Shaping a helical minibinder for a bacterial cytoplasmic protein

A glutamate sits in one of the target's loops, a negative charge wedged in sequence between a leucine and an isoleucine. The target is a bacterial cytoplasmic protein, or possibly one domain of it, and the would-be binder is a 94-residue helical design rich in lysine and arginine.

The target sequence: MNKIAFFAFKEEPMCFIHVLLNALDAAEKGLEVKVVLEGASTKLIPELFSEKSVLYNLFQKCLEKNLIAGVCKACAQKMGTLEVAKEKGLEILEDMYGHAGMANFIKKGYTIITL

The starting binder: NLREKVKDYRNFTRRLRNKVRQYRKRKGLSKRQRRVLRRARRILRRVKRALKILKRIVKKKGLSKALKKIVKAILKIIFAILMAIRKALRKAFN

The predicted pose of the binder on its target:
């Protein structure tokens, strides 16, 4: 069974929406899927929980399917969104010098795709 | 505000209950893993019930200052419980 971990780095909603769409599509087609918010994408965290956002419904679908593995601690801290991430119940990842690392996913058999 | 926090914690609780349900379907669970899941399921059910009561309370207008403080304290305890359950699940299944 193929395992895919999408690492989202970009802050642009138009880029991020495709991360969510690909994750949902891959999961629906039988792949084991995780999404990690890294870098500038951690800026989006408050917007992802706003019902007014175009990203909201897709993100909720990903949350319900447990596709969101977590968010990078150091990146979210730098972008000022760490406390929102914690309060909304997102997993905080810090295994790579305070950042969310790819190596642990690779060791678990995930193919890494960065977007 | 208190209404938003109750909504957030109800959603967080629901996501953790879904995760427990997913893990329970796995084969080859260890004795420790089964124990963690059973305890998490029980605690999350009680948290769900408590948050339903808090939802009713915070929907009312004109909450006293004292009642608001009590609700805030309970929500802090609930959040700590949810975080502890998430940590326990991560340790048992990571």

Every structure and binding outcome here is computed, and none has been measured. Each variant is built on the template, meaning the best design so far, and compared with it. The first template is the starting binder, which the prediction cannot place reliably on the target.

Is F79D harmful or helpful to the complex? Harmful, by prediction. The mutation trades an aromatic ring in the binder's third helix for a small, negative side chain. Neither version has a trustworthy position on the target, so contacts cannot explain the drop, and Phe79 stays.

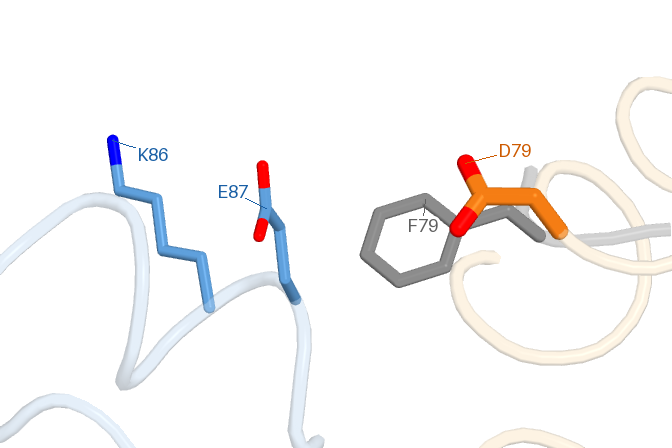
F79D beside target Lys86 and Glu87, with the old side chain gray, the new one orange and target residues blue. In every panel, a dashed line is a polar contact in that particular model; a bond that most other predictions lack is treated as absent in the text.

If we swap in E4S and K5P, does the binder hold on any differently? Yes, its predicted hold weakens. Two charges leave the start of the first helix, and proline can disturb a helical backbone. With no reliable docking before or after, neither mutation can be singled out, and both are dropped.

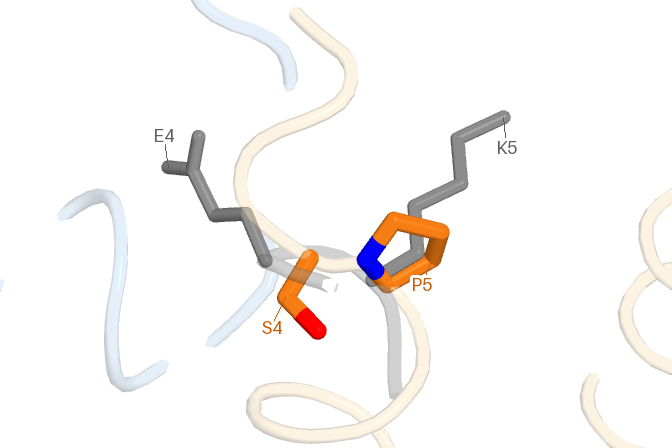
E4S and K5P, with the old binder laid onto the new pose and no target residue close enough to draw.

What do R15D and R86E do to the bound state? They are predicted to destabilise it. Both turn a positive side chain negative, in the first and third helices respectively. The binder's placement remains uncertain, leaving no contacts to interpret, and the template keeps both arginines.

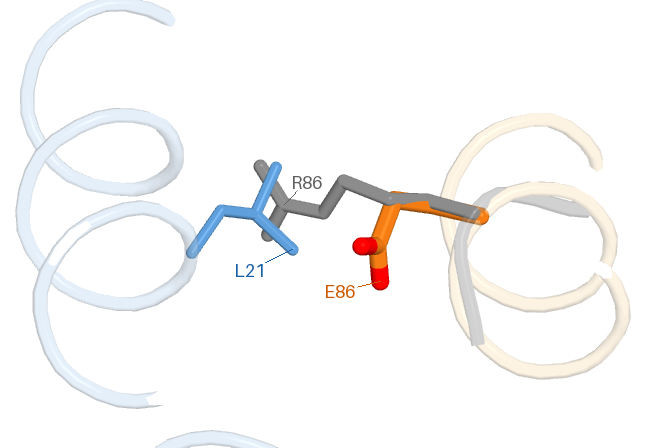
R86E near target Leu21, with the old binder laid onto the new pose.

How would binding shift if the binder took on K19R? It would probably strengthen. With lysine at this first-helix position there is no dependable complex. With arginine one appears, and Arg19 rests against the target's Asn66 and forms a salt bridge with Glu91, the loop glutamate. Since both side chains are positive, the gain may come from arginine's reach and shape. This variant becomes the template.

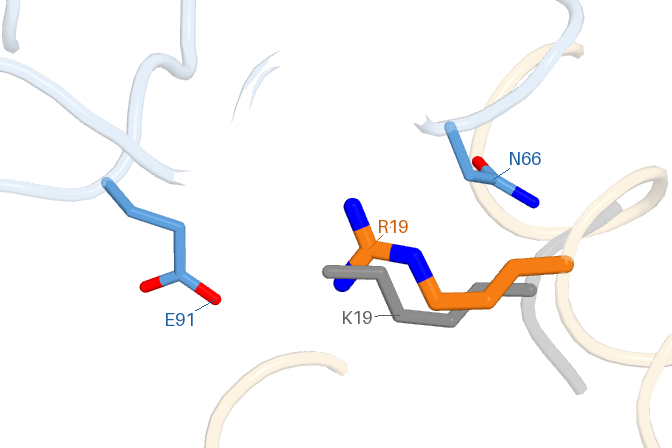
K19R with target Asn66 and Glu91.

Is there a binding penalty from N18H? Yes, a penalty is predicted. The binder's Asn18 hydrogen-bonds to Glu64 on a target helix, and with histidine the complex becomes uncertain again. Histidine can also donate a hydrogen bond, but its bulkier ring may not fit where the small amide does. Asn18 stays.

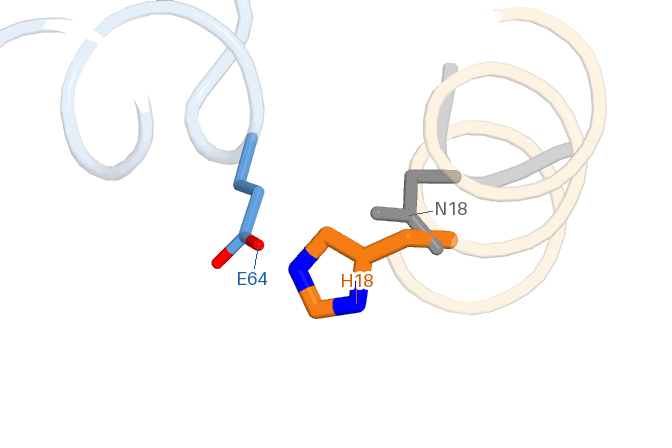
N18H with target Glu64.

Do F12W, R15W and I85V together improve binding? Yes, in the prediction. Trp12 lies against the target's Gly89, as phenylalanine did, and a glycine leaves room for a flat ring to approach the backbone. Arg15 touched target Leu63 and hydrogen-bonded to the backbone of Lys88; Trp15 gives up that bond but covers both Leu63 and Phe49. Position 85 makes no lasting contact either way. Burying more hydrophobic surface is a plausible reason for the gain, though no single mutation can claim it. All three join the template.

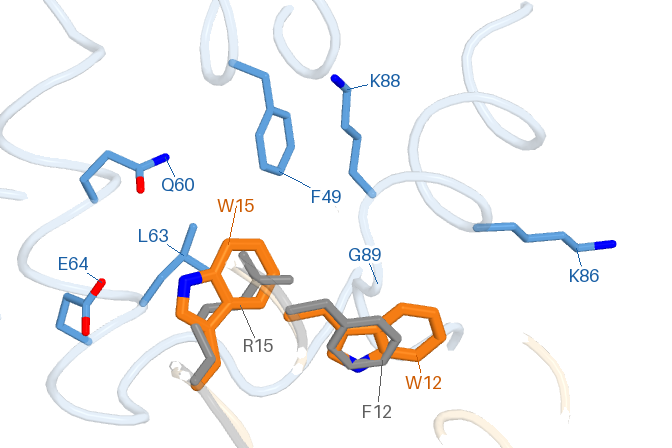
R15W and F12W among target Phe49, Gln60, Leu63, Glu64, Lys86, Lys88 and Gly89.

Does K61G help or harm the complex? Neither; the prediction is roughly neutral. Position 61 sits in a binder loop, where glycine is often easy to accommodate, and neither residue engages the target consistently. The template is unchanged.

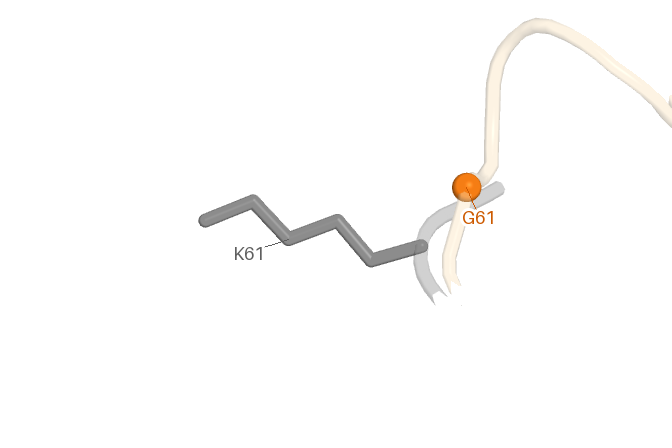
K61G, with no target residue close enough to draw.

With D8K swapped in, does the binder's grip change? Yes, it is predicted to loosen sharply. Asp8, on the first helix, lies against the target's Lys88 and forms a salt bridge with it. The lysine variant has no reliable placement, probably because an attraction has become a repulsion between two positive charges. Asp8 stays.

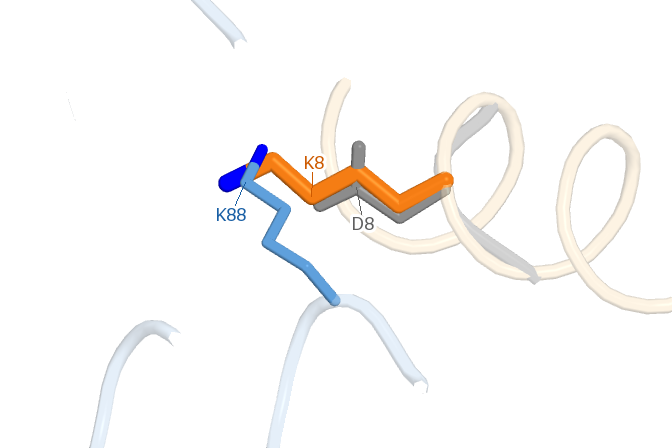
D8K with target Lys88, the variant laid onto the earlier design's pose.

How does R86M affect the bound state? The modelled complex is severely destabilised. The binder's Arg86 reaches from the third helix to a target loop, hydrogen-bonding to the backbone of Gly89 and Leu90 while lying against Glu91 and pairing with its charge. Methionine is long and flexible too, but offers neither the charge nor the hydrogen-bond donors, which may be why the docking becomes uncertain. Arg86 is kept.

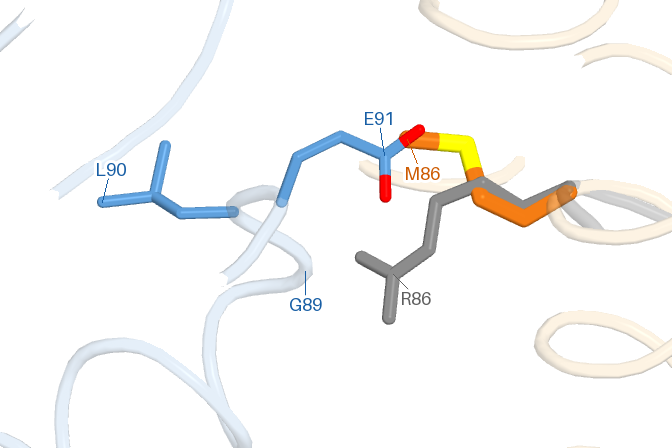
R86M with target Gly89, Leu90 and Glu91, the variant laid onto the earlier design's pose.

Which way would binding move with R19M? It would probably not shift. Methionine loses arginine's hydrogen bond to target Asn66 and its salt bridge with Glu91, yet still nestles against Asn66. That salt bridge therefore looks dispensable in this template. Given that lysine did worse earlier, a good fit against Asn66 may matter more here than charge. With nothing gained, the template retains Arg19.

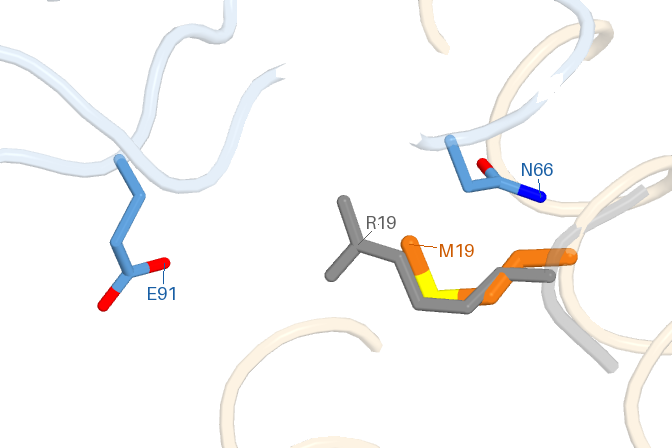
R19M with target Asn66 and Glu91.

Do K65G and M83D carry a binding penalty? None; they bring a predicted bonus. Both lie in the binder's third helix, and neither position keeps contact with the target before or after. Elsewhere, the binder's Arg90 gains a hydrogen bond to the backbone of target Ile92, while Arg86 loses its bonds to the backbone of Gly89 and Leu90. The helix may settle a little differently, but the contacts do not clearly explain the gain or say which mutation causes it. Both are carried forward.

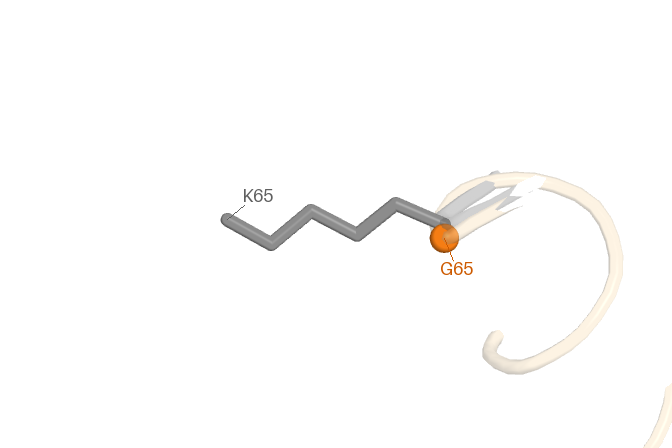
K65G, with the old binder laid onto the new pose and no target residue close enough to draw.

Does the pair K5R and Y9F improve binding? No, it makes predicted binding far worse. In the template, Lys5 only grazes the target's Glu87, while Tyr9 hydrogen-bonds to it. Phenylalanine lacks the hydroxyl for that bond, and the variant cannot be placed with confidence. The missing hydroxyl is a natural suspect, but K5R may contribute too. Neither is kept.

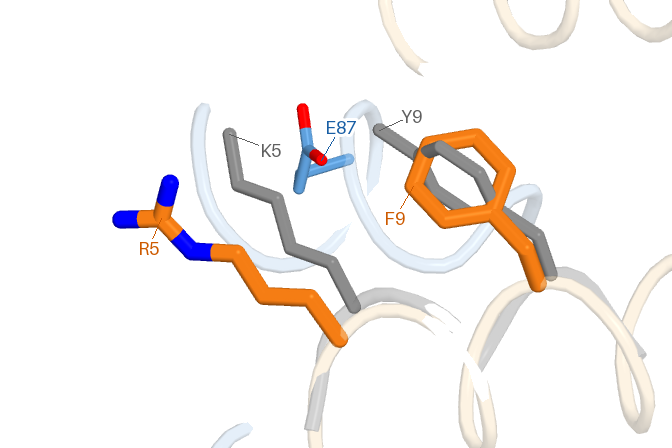
Y9F and K5R with target Glu87, the variant laid onto the earlier design's pose.

Is Y9R helpful or harmful to the complex? Helpful, as modelled. Tyrosine's hydrogen bond to target Glu87 gives way to a salt bridge from arginine, and the binder's Lys5, one helical turn away, now forms a salt bridge with the same glutamate. Taken with the previous variant, this suggests that position 9 needs a polar partner for Glu87 more than it needs a ring. Arg9 enters the template.

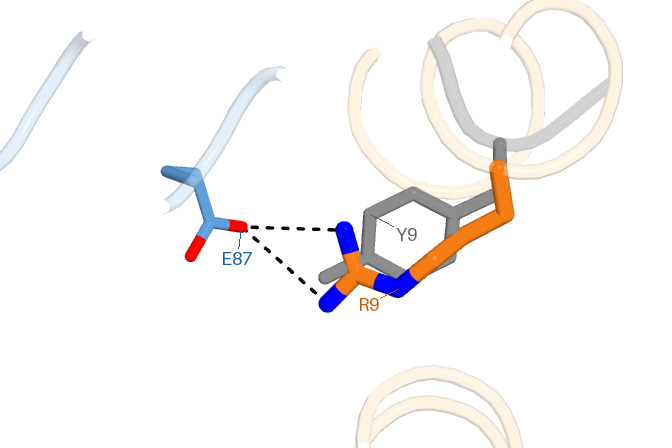
Y9R with target Glu87.

If K61G and L67I go in together, does the binder hold on differently? Not really; its predicted hold is as before. The loop glycine was already neutral alone, and the third-helix mutation exchanges one hydrophobic side chain for its isomer. Neither position has a persistent target contact, and the template stays as it is.

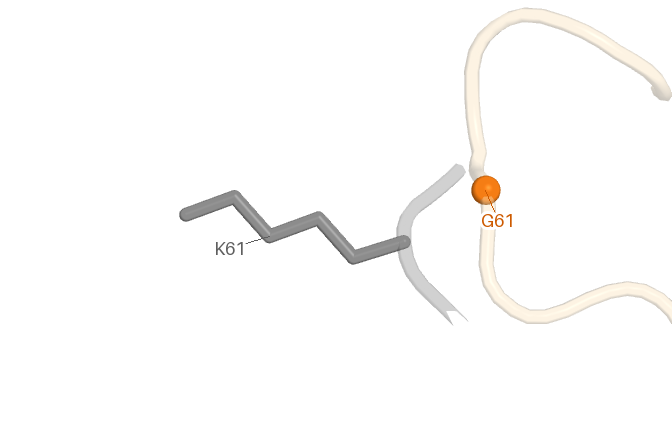
K61G, with no target residue near enough to be shown.

What is the impact of R86Y on the bound state? A large destabilisation is predicted. In this template, Arg86 lies along target Glu91 and forms a salt bridge with it; with tyrosine, no dependable complex is found. Tyrosine can donate a hydrogen bond, yet it fares badly, as methionine did. The simplest inference is that this spot needs arginine's positive charge at the end of a flexible chain. Arg86 remains.

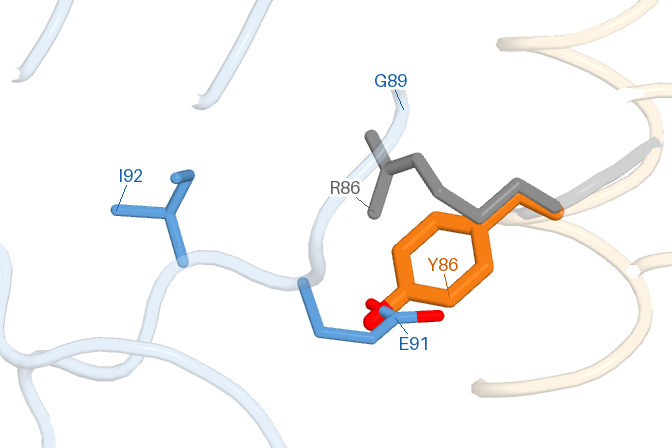
R86Y with target Gly89, Glu91 and Ile92, the variant laid onto the earlier design's pose.

How would binding respond to K31R, A50I and K68Q? It would probably stay about the same. The first two, in the second helix, preserve a charge and add hydrophobic bulk; the other removes a charge from the third helix. None of these positions holds a contact with the target in either form, and the mutations are not adopted.

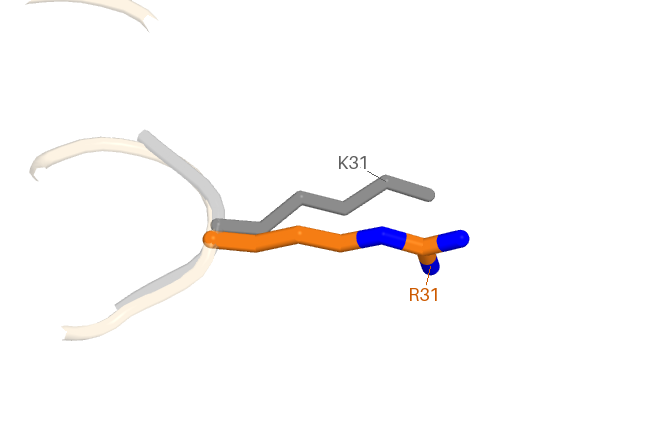
K31R, with no target residue close enough to draw.

Any binding penalty from A66G? None is predicted, and no bonus either. Glycine generally suits a helix less well than alanine, but this third-helix position has no regular contact with the target as either residue. The template keeps Ala66.

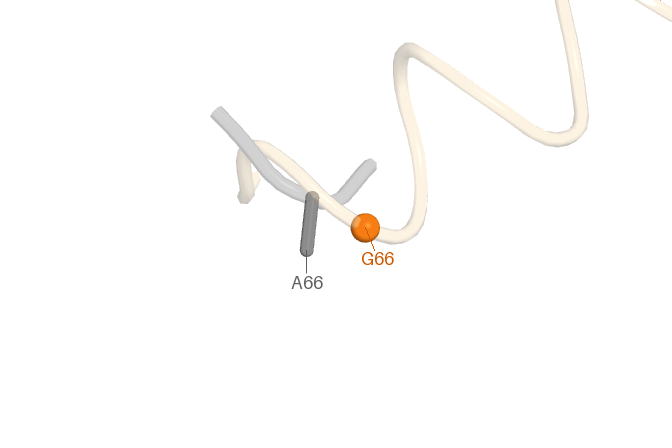
A66G, with no target residue close enough to draw.

The best design overall is the template that emerges from Y9R, carrying K19R, F12W, R15W, I85V, K65G, M83D and Y9R. Its predicted binding is far better than the starting binder's, and its interface is modelled with confidence.

Its sequence: NLREKVKDRRNWTRWLRNRVRQYRKRKGLSKRQRRVLRRARRILRRVKRALKILKRIVKKKGLSGALKKIVKAILKIIFAILDAVRKALRKAFN

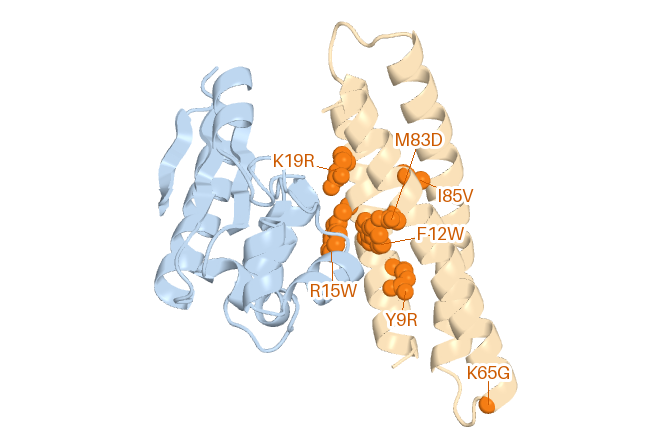
The whole final complex, with the target pale blue, the binder pale orange and side chains that differ from the start as orange spheres.

For this target, the predictions favor a binder that matches charges one by one. The first helix carries most of the interface, with acidic Asp8 and Glu4 facing target Lys88, and basic Arg9 and Lys5 facing Glu87. Binder Lys7 and Arg14 also pair with target Glu51 and Glu64, though neither is tested by mutation.

Among these charges, the favored design sets large aromatic rings, with Trp12 over target Gly89 and Trp15 against Phe49, Leu63 and Glu64. Further along, position 18 prefers a small amide to bond with Glu64, and position 19 takes a long side chain that fits against Asn66, either arginine or methionine. Binder Gln22 adds hydrogen bonds to Asn66 and the backbone of Lys65. From the third helix, Phe79 rests on target Lys86 and Glu87, while Arg86 and Arg90 both pair with Glu91, and Arg90 also bonds to the backbone of Ile92.

The predictions argue most strongly against a positive charge at binder position 8, the loss of arginine at 86, and Y9F combined with K5R. They also disfavor histidine at 18 and, on the evidence of the starting binder alone, aspartate at 79. Mutations away from the interface mostly leave predicted binding unchanged, although K65G with M83D shows that they can matter.